# Edits to a minibinder against a DUF3630 family protein

The target is a DUF3630 family protein from Bacteroidota.

Target sequence: MIDSKPFDIEYLHNGSQQRANIQPCCKENNIVDYAVWQNGKLHFTITRDMVDKHHWSIAIKNADDDFDEEMIQNIGAAIEYHQRN

Starting minibinder sequence: GPGEGPSASVEVNIREPPDDPDVDIHSIILYLRPSPDAPPRAVSRVKFLVDKKDEDIKRKSERILARAAVLQRKARRNPAAAPAAFKALAAN

Backbone model:
Amino acid sequence: MIDSKPFDIEYLHNGSQQRANIQPCCKENNIVDYAVWQNGKLHFTITRDMVDKHHWSIAIKNADDDFDEEMIQNIGAAIEYHQRN
Amino acid sequence: GPGEGPSASVEVNIREPPDDPDVDIHSIILYLRPSPDAPPRAVSRVKFLVDKKDEDIKRKSERILARAAVLQRKARRNPAAAPAAFKALAAN
Repeated sequence: MIDSKPFDIEYLHNGSQQRANIQPCCKENNIVDYAVWQNGKLHFTITRDMVDKHHWSIAIKNADDDFDEEMIQNIGAAIEYHQRN
Repeated sequence: GPGEGPSASVEVNIREPPDDPDVDIHSIILYLRPSPDAPPRAVSRVKFLVDKKDEDIKRKSERILARAAVLQRKARRNPAAAPAAFKALAAN
């Protein structure tokens, strides 16, 4: 199914080009999450805000988890680019 | 006046995954109704994974639930502010 098919992205992190495999998943409440895989491991899962449509956030976390906001937005922007092309 | 414009509500959902009785998942979901005659639609969601054996995580999660209750009241009183307030809660 096209909407659930995994795909690769490239993004910048601290000036360095990075790669990740993205798996759409976990559809609930008509909201889709995106699992981010790097080096064969699940890194984290993010989701797109439906109000501020260029904003991305962690989909699931522990209460005291802390994530690199710029990295999340750069990965989100790469997903947006993939979805339009 | 009340009920003339968009409205917002926040749902807090707690479930125990069937495979792991030591964990709860707390979902916090923002719904917007763009006009009085439109159906509400989920627009933002964040899930918090709570290890019930970790007292520090449990305590922090209880503070997040308290913030979610504040968000519920704020969203009811001022729907236009709800998306920004939700984003702040989701970011911690």

All structures and outcomes described here are computational predictions, not measurements.

## 1. K47->A

Binder K47, on strand 3, forms a salt bridge with target E28, lies against target I60 and hydrogen bonds backbone to backbone with target A59 and K61. Editing it to alanine greatly reduces predicted binding relative to the starting design, which remains the working design. No reliable bound arrangement emerges. Alanine can still make backbone bonds, so the likely loss is the lysine's charge, its reach, or both.

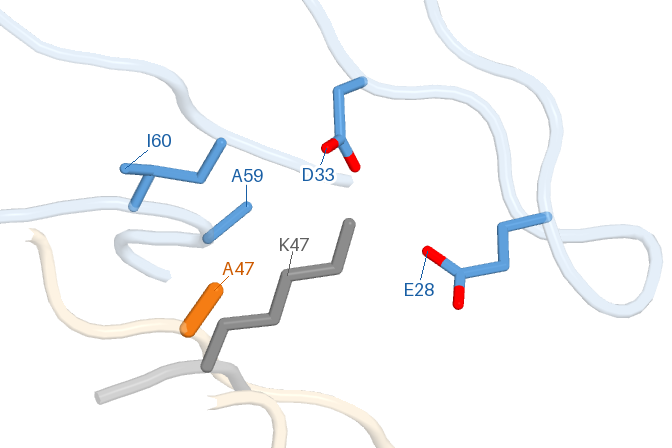
K47->A near target E28, D33, A59 and I60, with the old side chain gray, the new one orange and target residues blue. Dashes in these pictures mark polar contacts in a single prediction; the description keeps to bonds found in a majority of the models.

## 2. F48->L, D56->I, K87->A

Binder F48 rests on target K61, binder loop residue D56 lies near the like-charged target D64, and binder K87, on helix 2, pairs with target D52 and touches H55. The variant is strongly disfavored by the calculation and is set aside. Its placement on the target is uncertain. Losing an aromatic ring and a salt bridge may outweigh any relief of charge repulsion, but the effects cannot be separated.

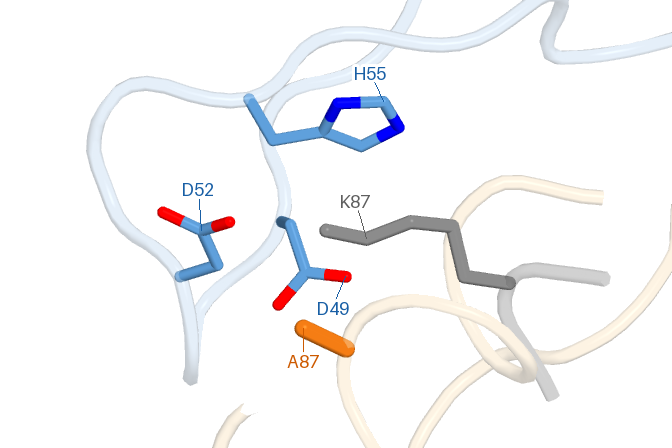
K87->A near target D49, D52 and H55, with the variant laid onto the earlier design's pose.

## 3. S9->T, K87->R, A91->R

Binder S9, on strand 1, has no persistent target contact. On binder helix 2, K87 pairs with target D52 and touches H55, while A91 only grazes target K61. This variant is a better predicted binder and becomes the working design, carrying all three edits forward.

Binder R87 now forms its salt bridge with target D49 and still touches H55. Binder R91 lies against target E69, and its backbone hydrogen bonds to target K61. T9 stays out of contact. Long, positive side chains plausibly suit this acidic surface, although no single edit can be credited.

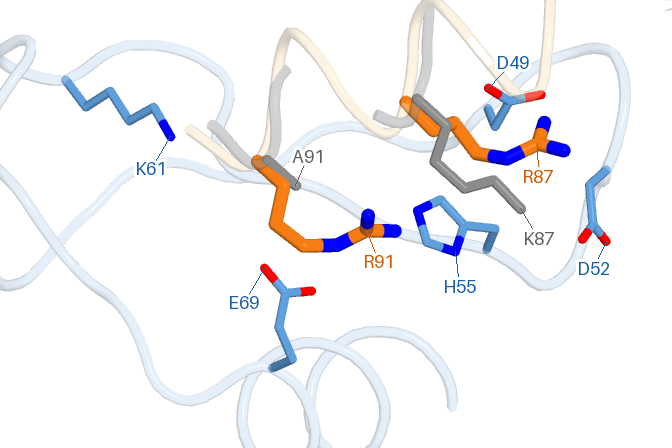
K87->R and A91->R near target D49, D52, H55, K61 and E69.

## 4. S44->G, K47->A, A68->V

Binder S44 hydrogen bonds to target D49, binder K47 engages target E28 and the A59 to K61 stretch, and A68, on binder helix 1, makes no lasting contact. The variant comes out far behind in the prediction and is dropped. No dependable complex is modelled. K47->A alone had the same effect on the starting design, so it may suffice here, leaving the other edits unresolved.

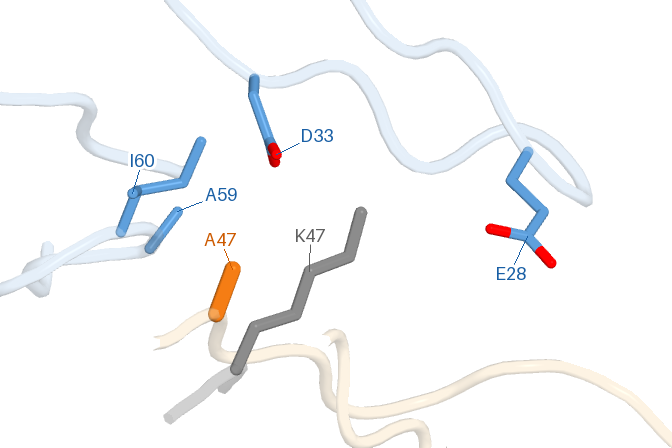
K47->A near target E28, D33, A59 and I60.

## 5. K58->E

Binder K58, on helix 1, has no regular contact with the target. With glutamate in its place, predicted binding is improved, and the edit joins the working design.

E58 does not touch the target either, but the binder shifts. Binder V46 now packs against target I58, and binder L49 gains packing with target K61 and a backbone hydrogen bond with A63. Binder V43 loses its hold on target M50, and binder R45 its hydrogen bond to the target C26 backbone. The benefit appears indirect, perhaps through closer pairing of strand 3 with the target. The contacts do not reveal why the charge reversal causes the shift.

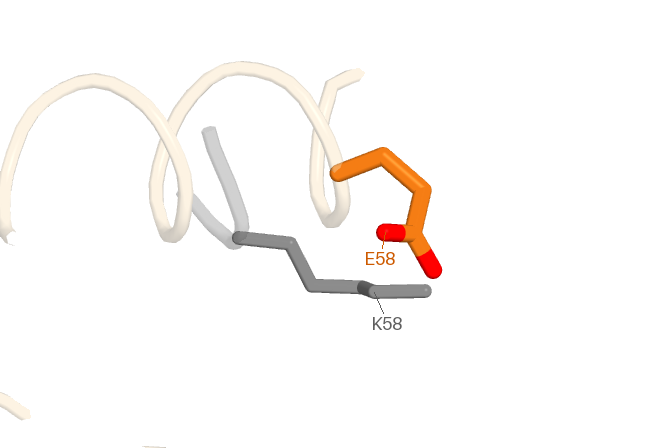
K58->E, with no target residue close enough to be drawn.

## 6. R45->Y, R63->W, N92->H

In the working design, binder R45 only brushes target E28, I58 and A59, binder R63 brushes target A63, and the binder's terminal N92 rests on target D66. The variant is a much poorer predicted binder and is not kept. The binder moves: Y45 hydrogen bonds to target D33 and packs against A59, H92 adds a hydrogen bond to target D66, and W63 makes no stable contact. The new bonds may come at the cost of a less suitable overall fit.

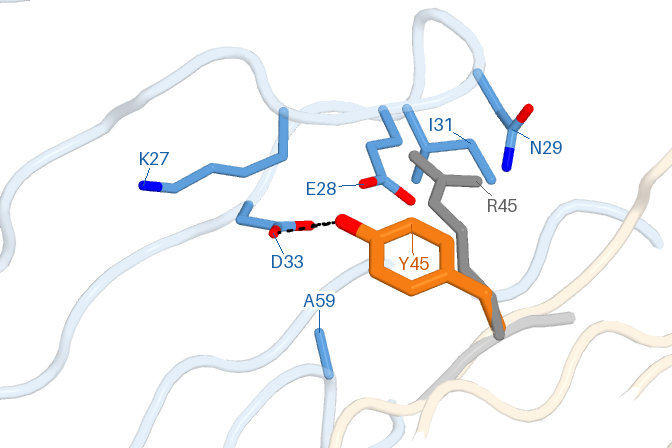
R45->Y near target K27, E28, N29, I31, D33 and A59.

## 7. P6->M, V70->E, R91->L

Binder P6 and V70 have no sustained target contacts. Binder R91 now shares a backbone hydrogen bond with target F67, packs against F67 and E69, and forms a salt bridge with E69. Predicted binding is essentially unchanged by the edits, and the working design stays as it is.

M6 and E70 remain out of contact. L91 keeps the backbone bond and packing, and also reaches target I72. Added hydrophobic contact may offset the missing salt bridge, though the accompanying edits could contribute.

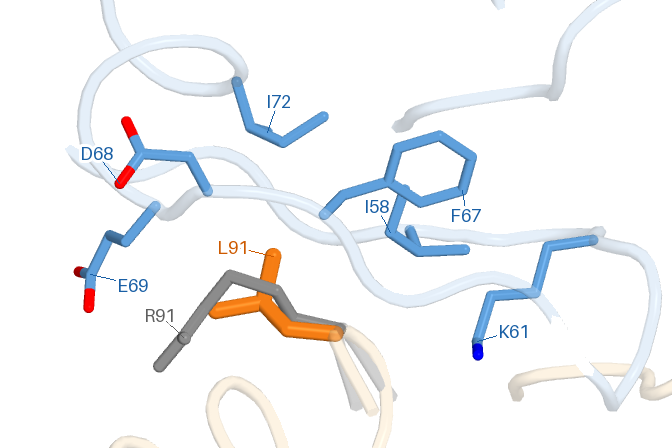
R91->L near target I58, K61, F67, D68, E69 and I72.

## 8. V46->F, L49->V, R91->E

Binder V46 lies against target I58 and A59. Binder L49 packs against target I60 and K61 and makes backbone bonds with K61 and A63, while binder R91 engages target F67 and E69. The calculation strongly disfavors this variant, which is discarded. It yields no trustworthy binding mode. Phenylalanine could crowd the strand pairing, valine could fall short of target I60, and glutamate could repel target E69; their shares are unknown.

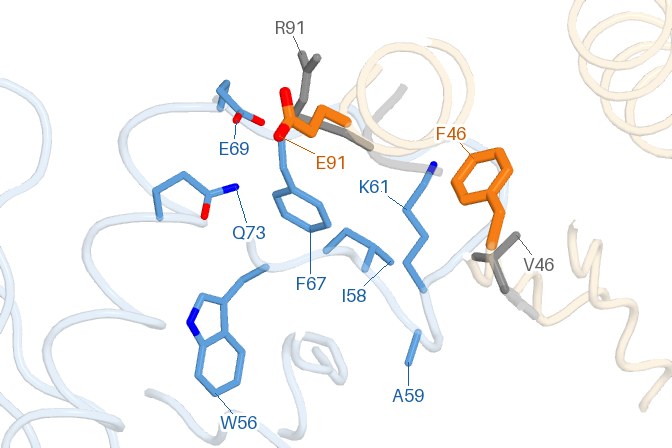
R91->E and V46->F near target W56, I58, A59, K61, F67, E69 and Q73, with the variant laid onto the earlier design's pose.

## 9. R91->M

This edit alone replaces the binder arginine that touches target F67 and pairs with E69. Predicted binding is sharply reduced, so arginine stays.

M91 retains the F67 backbone bond and the packing, adding contact with target I72 and a backbone hydrogen bond to K61. Binder R87 gains a hydrogen bond to target H55, while binder N92 leaves target D66. The salt bridge is lost, but the leucine variant also lacked it without a penalty, so the contacts do not fully explain this result.

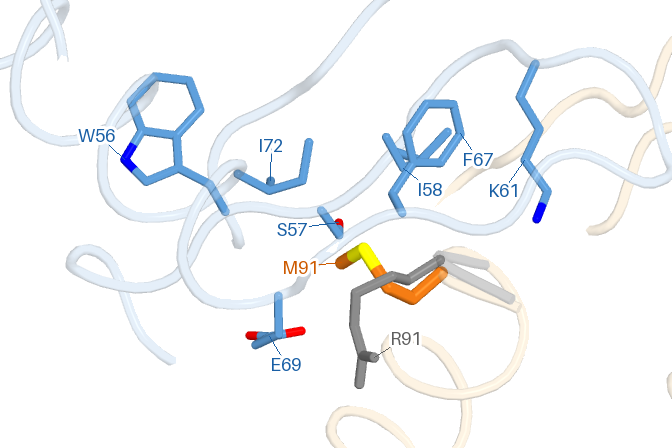
R91->M near target W56, S57, I58, K61, F67, E69 and I72.

## 10. R87->I

Binder R87 lies across target D49, H55 and S57 and forms a salt bridge with D49. The isoleucine variant falls far behind in the prediction and is not carried forward. I87 touches only target H55. Binder N92 also loses target D66, while binder S44 and R45 gain hydrogen bonds to target D49 and the E28 backbone, respectively. A short, branched hydrocarbon probably lacks the reach and charge this polar patch calls for.

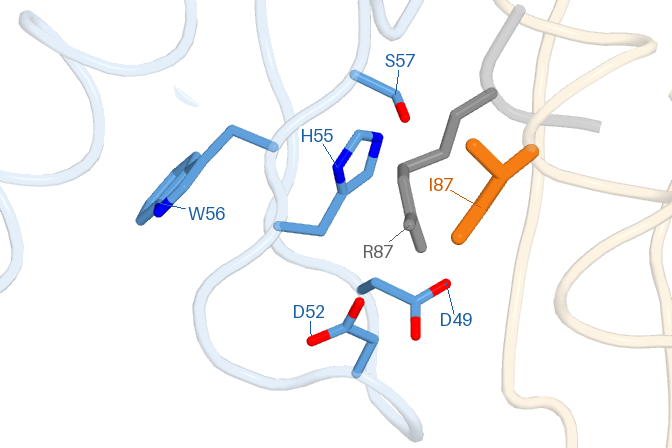
R87->I near target D49, D52, H55, W56 and S57.

## 11. F48->W

Binder F48 sits against target K61 and A63. Tryptophan here gives a much poorer predicted binder, and phenylalanine is retained.

W48 touches the same residues, but other contacts rearrange. The binder gains contacts from R15, A42 and V43 to target E28, N29 and M50, respectively. It loses V46 packing with target I58, the L49 backbone bond with target A63, and R87 packing with target S57. The larger ring may disturb the close fit of the paired strands.

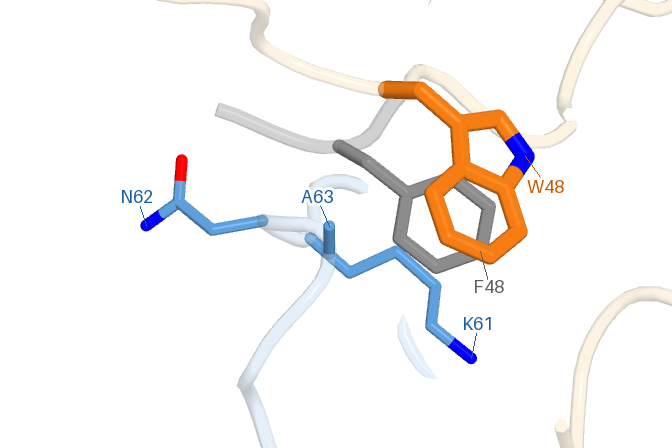
F48->W near target K61, N62 and A63.

## 12. K60->E

Binder K60, on helix 1, lies against target D64 and forms a salt bridge with it. The edit lowers predicted binding substantially and is not adopted. The binder can no longer be placed with confidence. Unlike the same substitution at binder position 58, this one likely turns a direct attraction into repulsion, facing an acidic target loop.

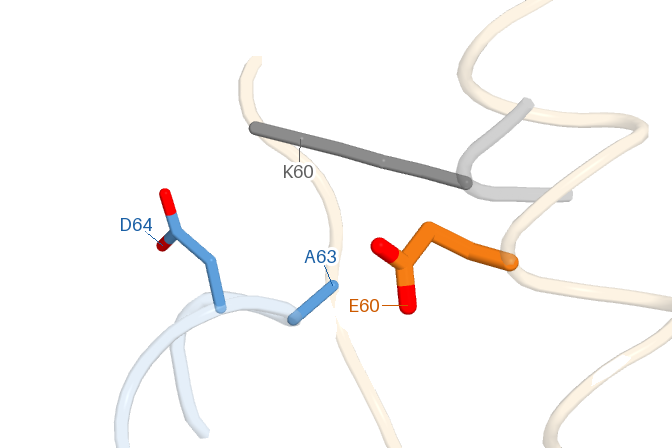
K60->E near target A63 and D64, with the variant laid onto the earlier design's pose.

## 13. K47->H

In the working design, binder K47 keeps its backbone bonds with target A59 and K61 and its packing against I60, but no longer pairs with E28. Histidine is heavily disfavored by the calculation, and lysine stays. H47 preserves these contacts, although binder N92 loses target D66. The local contacts do not account for the drop; a shorter, mostly neutral side chain may be less suited to the acidic surroundings.

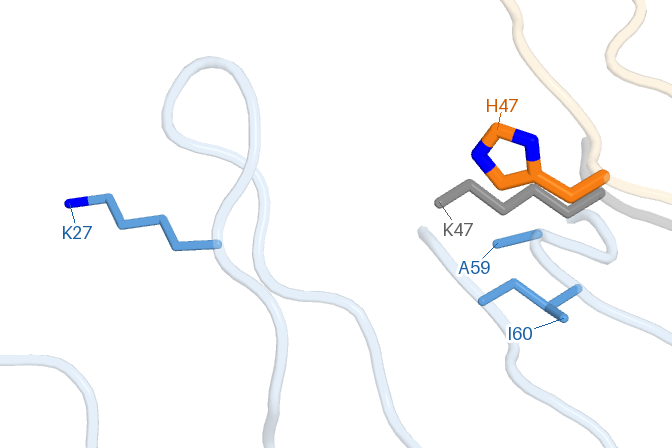
K47->H near target K27, A59 and I60.

## 14. K47->Y

Tyrosine replaces the same binder lysine, which runs alongside target A59, I60 and K61. Predicted binding is again greatly reduced, leaving the working design intact. Y47 keeps the backbone bonds and packing, so the contacts offer no explanation. Alanine, histidine and tyrosine all lack a long, flexible, positive side chain, which may matter near target E28 and D33 even without a persistent salt bridge.

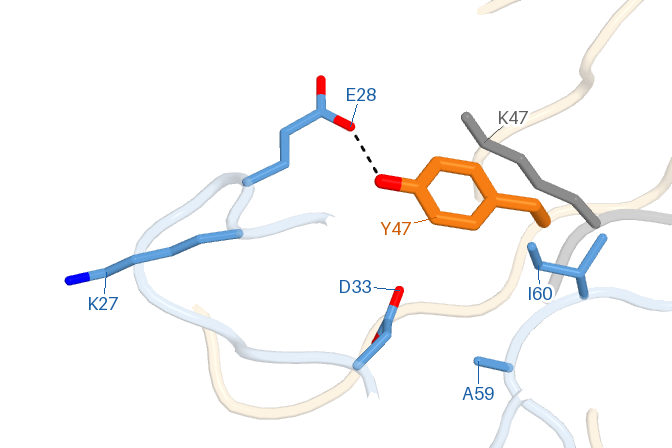
K47->Y near target K27, E28, D33, A59 and I60.

## 15. K47->E, L49->I, R87->E

Binder K47 and L49 pack against target I60 and make backbone bonds along target A59, K61 and A63, while binder R87 pairs with target D49. The variant is a far poorer predicted binder and is left behind. No convincing docked arrangement is found. Both glutamates probably bring negative charge toward acidic target patches, and the effect of the isoleucine cannot be isolated.

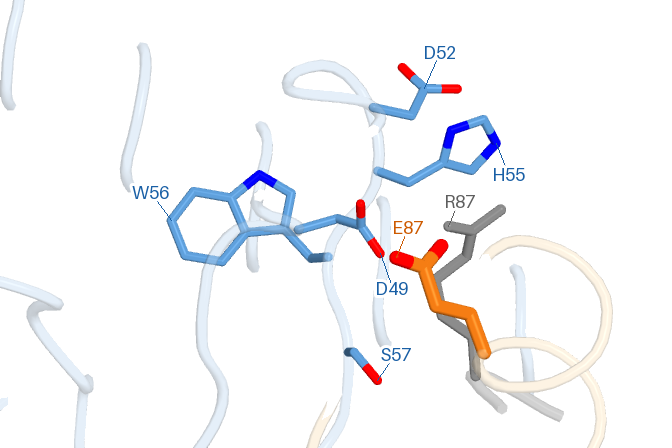
R87->E near target D49, D52, H55, W56 and S57, with the variant laid onto the earlier design's pose.

## 16. L49->T

Binder L49 covers target I60 and K61 and pairs with the backbone at K61 and A63. Threonine puts the variant far behind in the prediction, so leucine is kept. The complex is too uncertain to assign contacts. Threonine is shorter, more polar and branched next to the backbone, and probably cannot reproduce leucine's packing. The valine and isoleucine variants share that branching and outcome, but carry other edits.

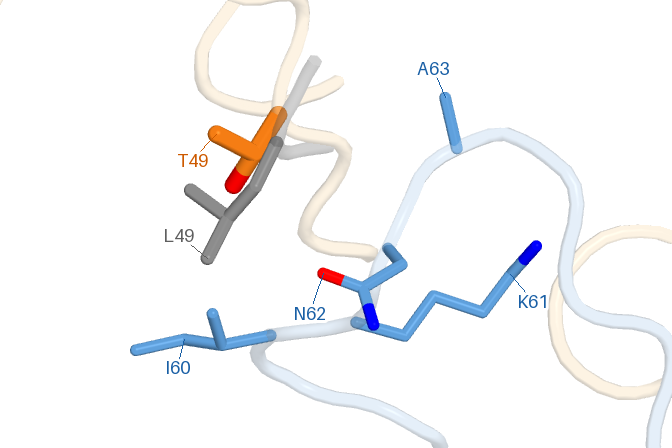
L49->T near target I60, K61, N62 and A63, with the variant laid onto the earlier design's pose.

## 17. R45->V

Binder R45 makes only glancing contact with target E28, I58 and A59. Predicted binding drops steeply with valine, and the edit is not retained.

V45 packs against target I31 and the binder shifts. Binder R15 and K47 gain salt bridges with target E28 and D33, respectively, and binder A42 meets target N29. Binder V46, F48 and L49 lose packing with target I58, A63 and K61, respectively. The tyrosine variant also shifted, suggesting that arginine helps position the binder despite its light contact.

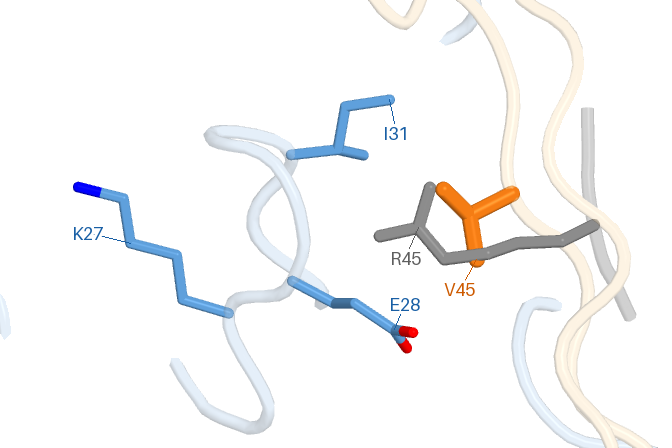
R45->V near target K27, E28 and I31.

## 18. S44->H, R91->I, N92->D

Binder S44 now only skims target D49, binder R91 engages target F67 and E69, and binder N92 rests on target D66. The variant is strongly disfavored by the calculation, and the working design stands.

H44 hydrogen bonds to and packs against target D49, while binder R87 loses its packing there. I91 touches target I58, F67, E69 and I72 and keeps the F67 backbone bond, without the salt bridge. The backbones of I91 and D92 hydrogen bond to target K61, but D92 sits near the like-charged target D66. That repulsion and competition for D49 are possible causes, neither tested alone.

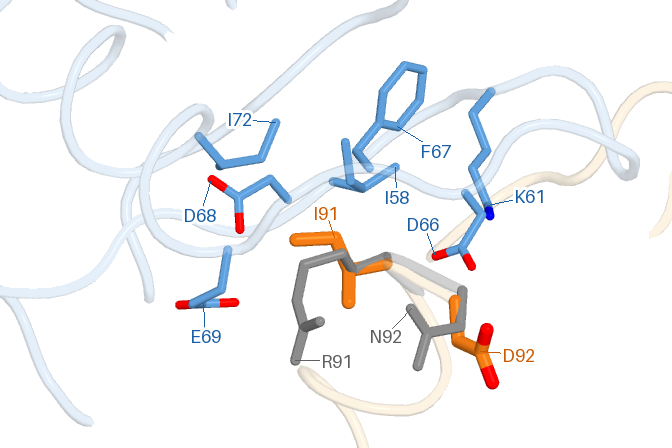
R91->I and N92->D near target I58, K61, D66, F67, D68, E69 and I72.

## The final design

The best design is variant 5, which combines S9->T, K58->E, K87->R and A91->R. It is a much better predicted binder than the starting design, and its interface is modelled with confidence.

Final sequence: GPGEGPSATVEVNIREPPDDPDVDIHSIILYLRPSPDAPPRAVSRVKFLVDKKDEDIERKSERILARAAVLQRKARRNPAAAPAAFRALARN

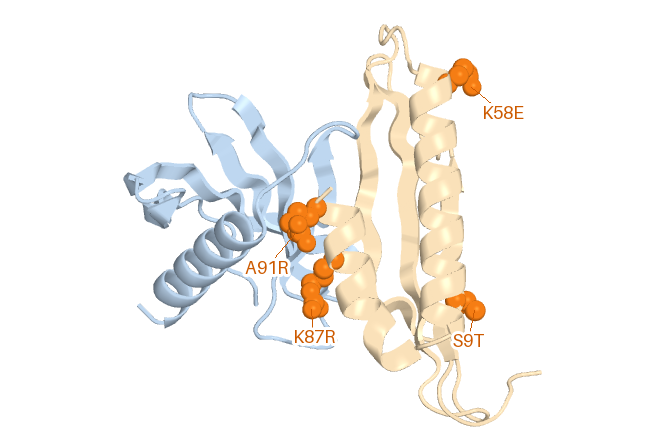
The final complex, with the target pale blue, the binder pale orange and side chains that differ from the start shown as orange spheres.

## What the predictions favor against this target

The predictions favor a binder strand paired backbone to backbone with target A59, K61 and A63, its side chains packed along target I58 to A63. Preferred binder residues are valine at 46 (never edited alone), lysine at 47, phenylalanine rather than tryptophan at 48, and leucine at 49. Binder V43 and P83 add nonpolar contact with target V51, though neither is varied.

Around this strand, the calculation favors long, positive side chains facing target acids: binder K60 at D64, R87 at D49 and R91 at E69. Position 91 accepts leucine in one combined variant, but not methionine alone. Binder R45 and E58 appear to help indirectly, by setting how the binder sits.

The predictions argue against negative charge facing these acidic patches, against replacing binder K47 or shortening L49 and R87, and against new peripheral contacts gained at the expense of the central strand pairing.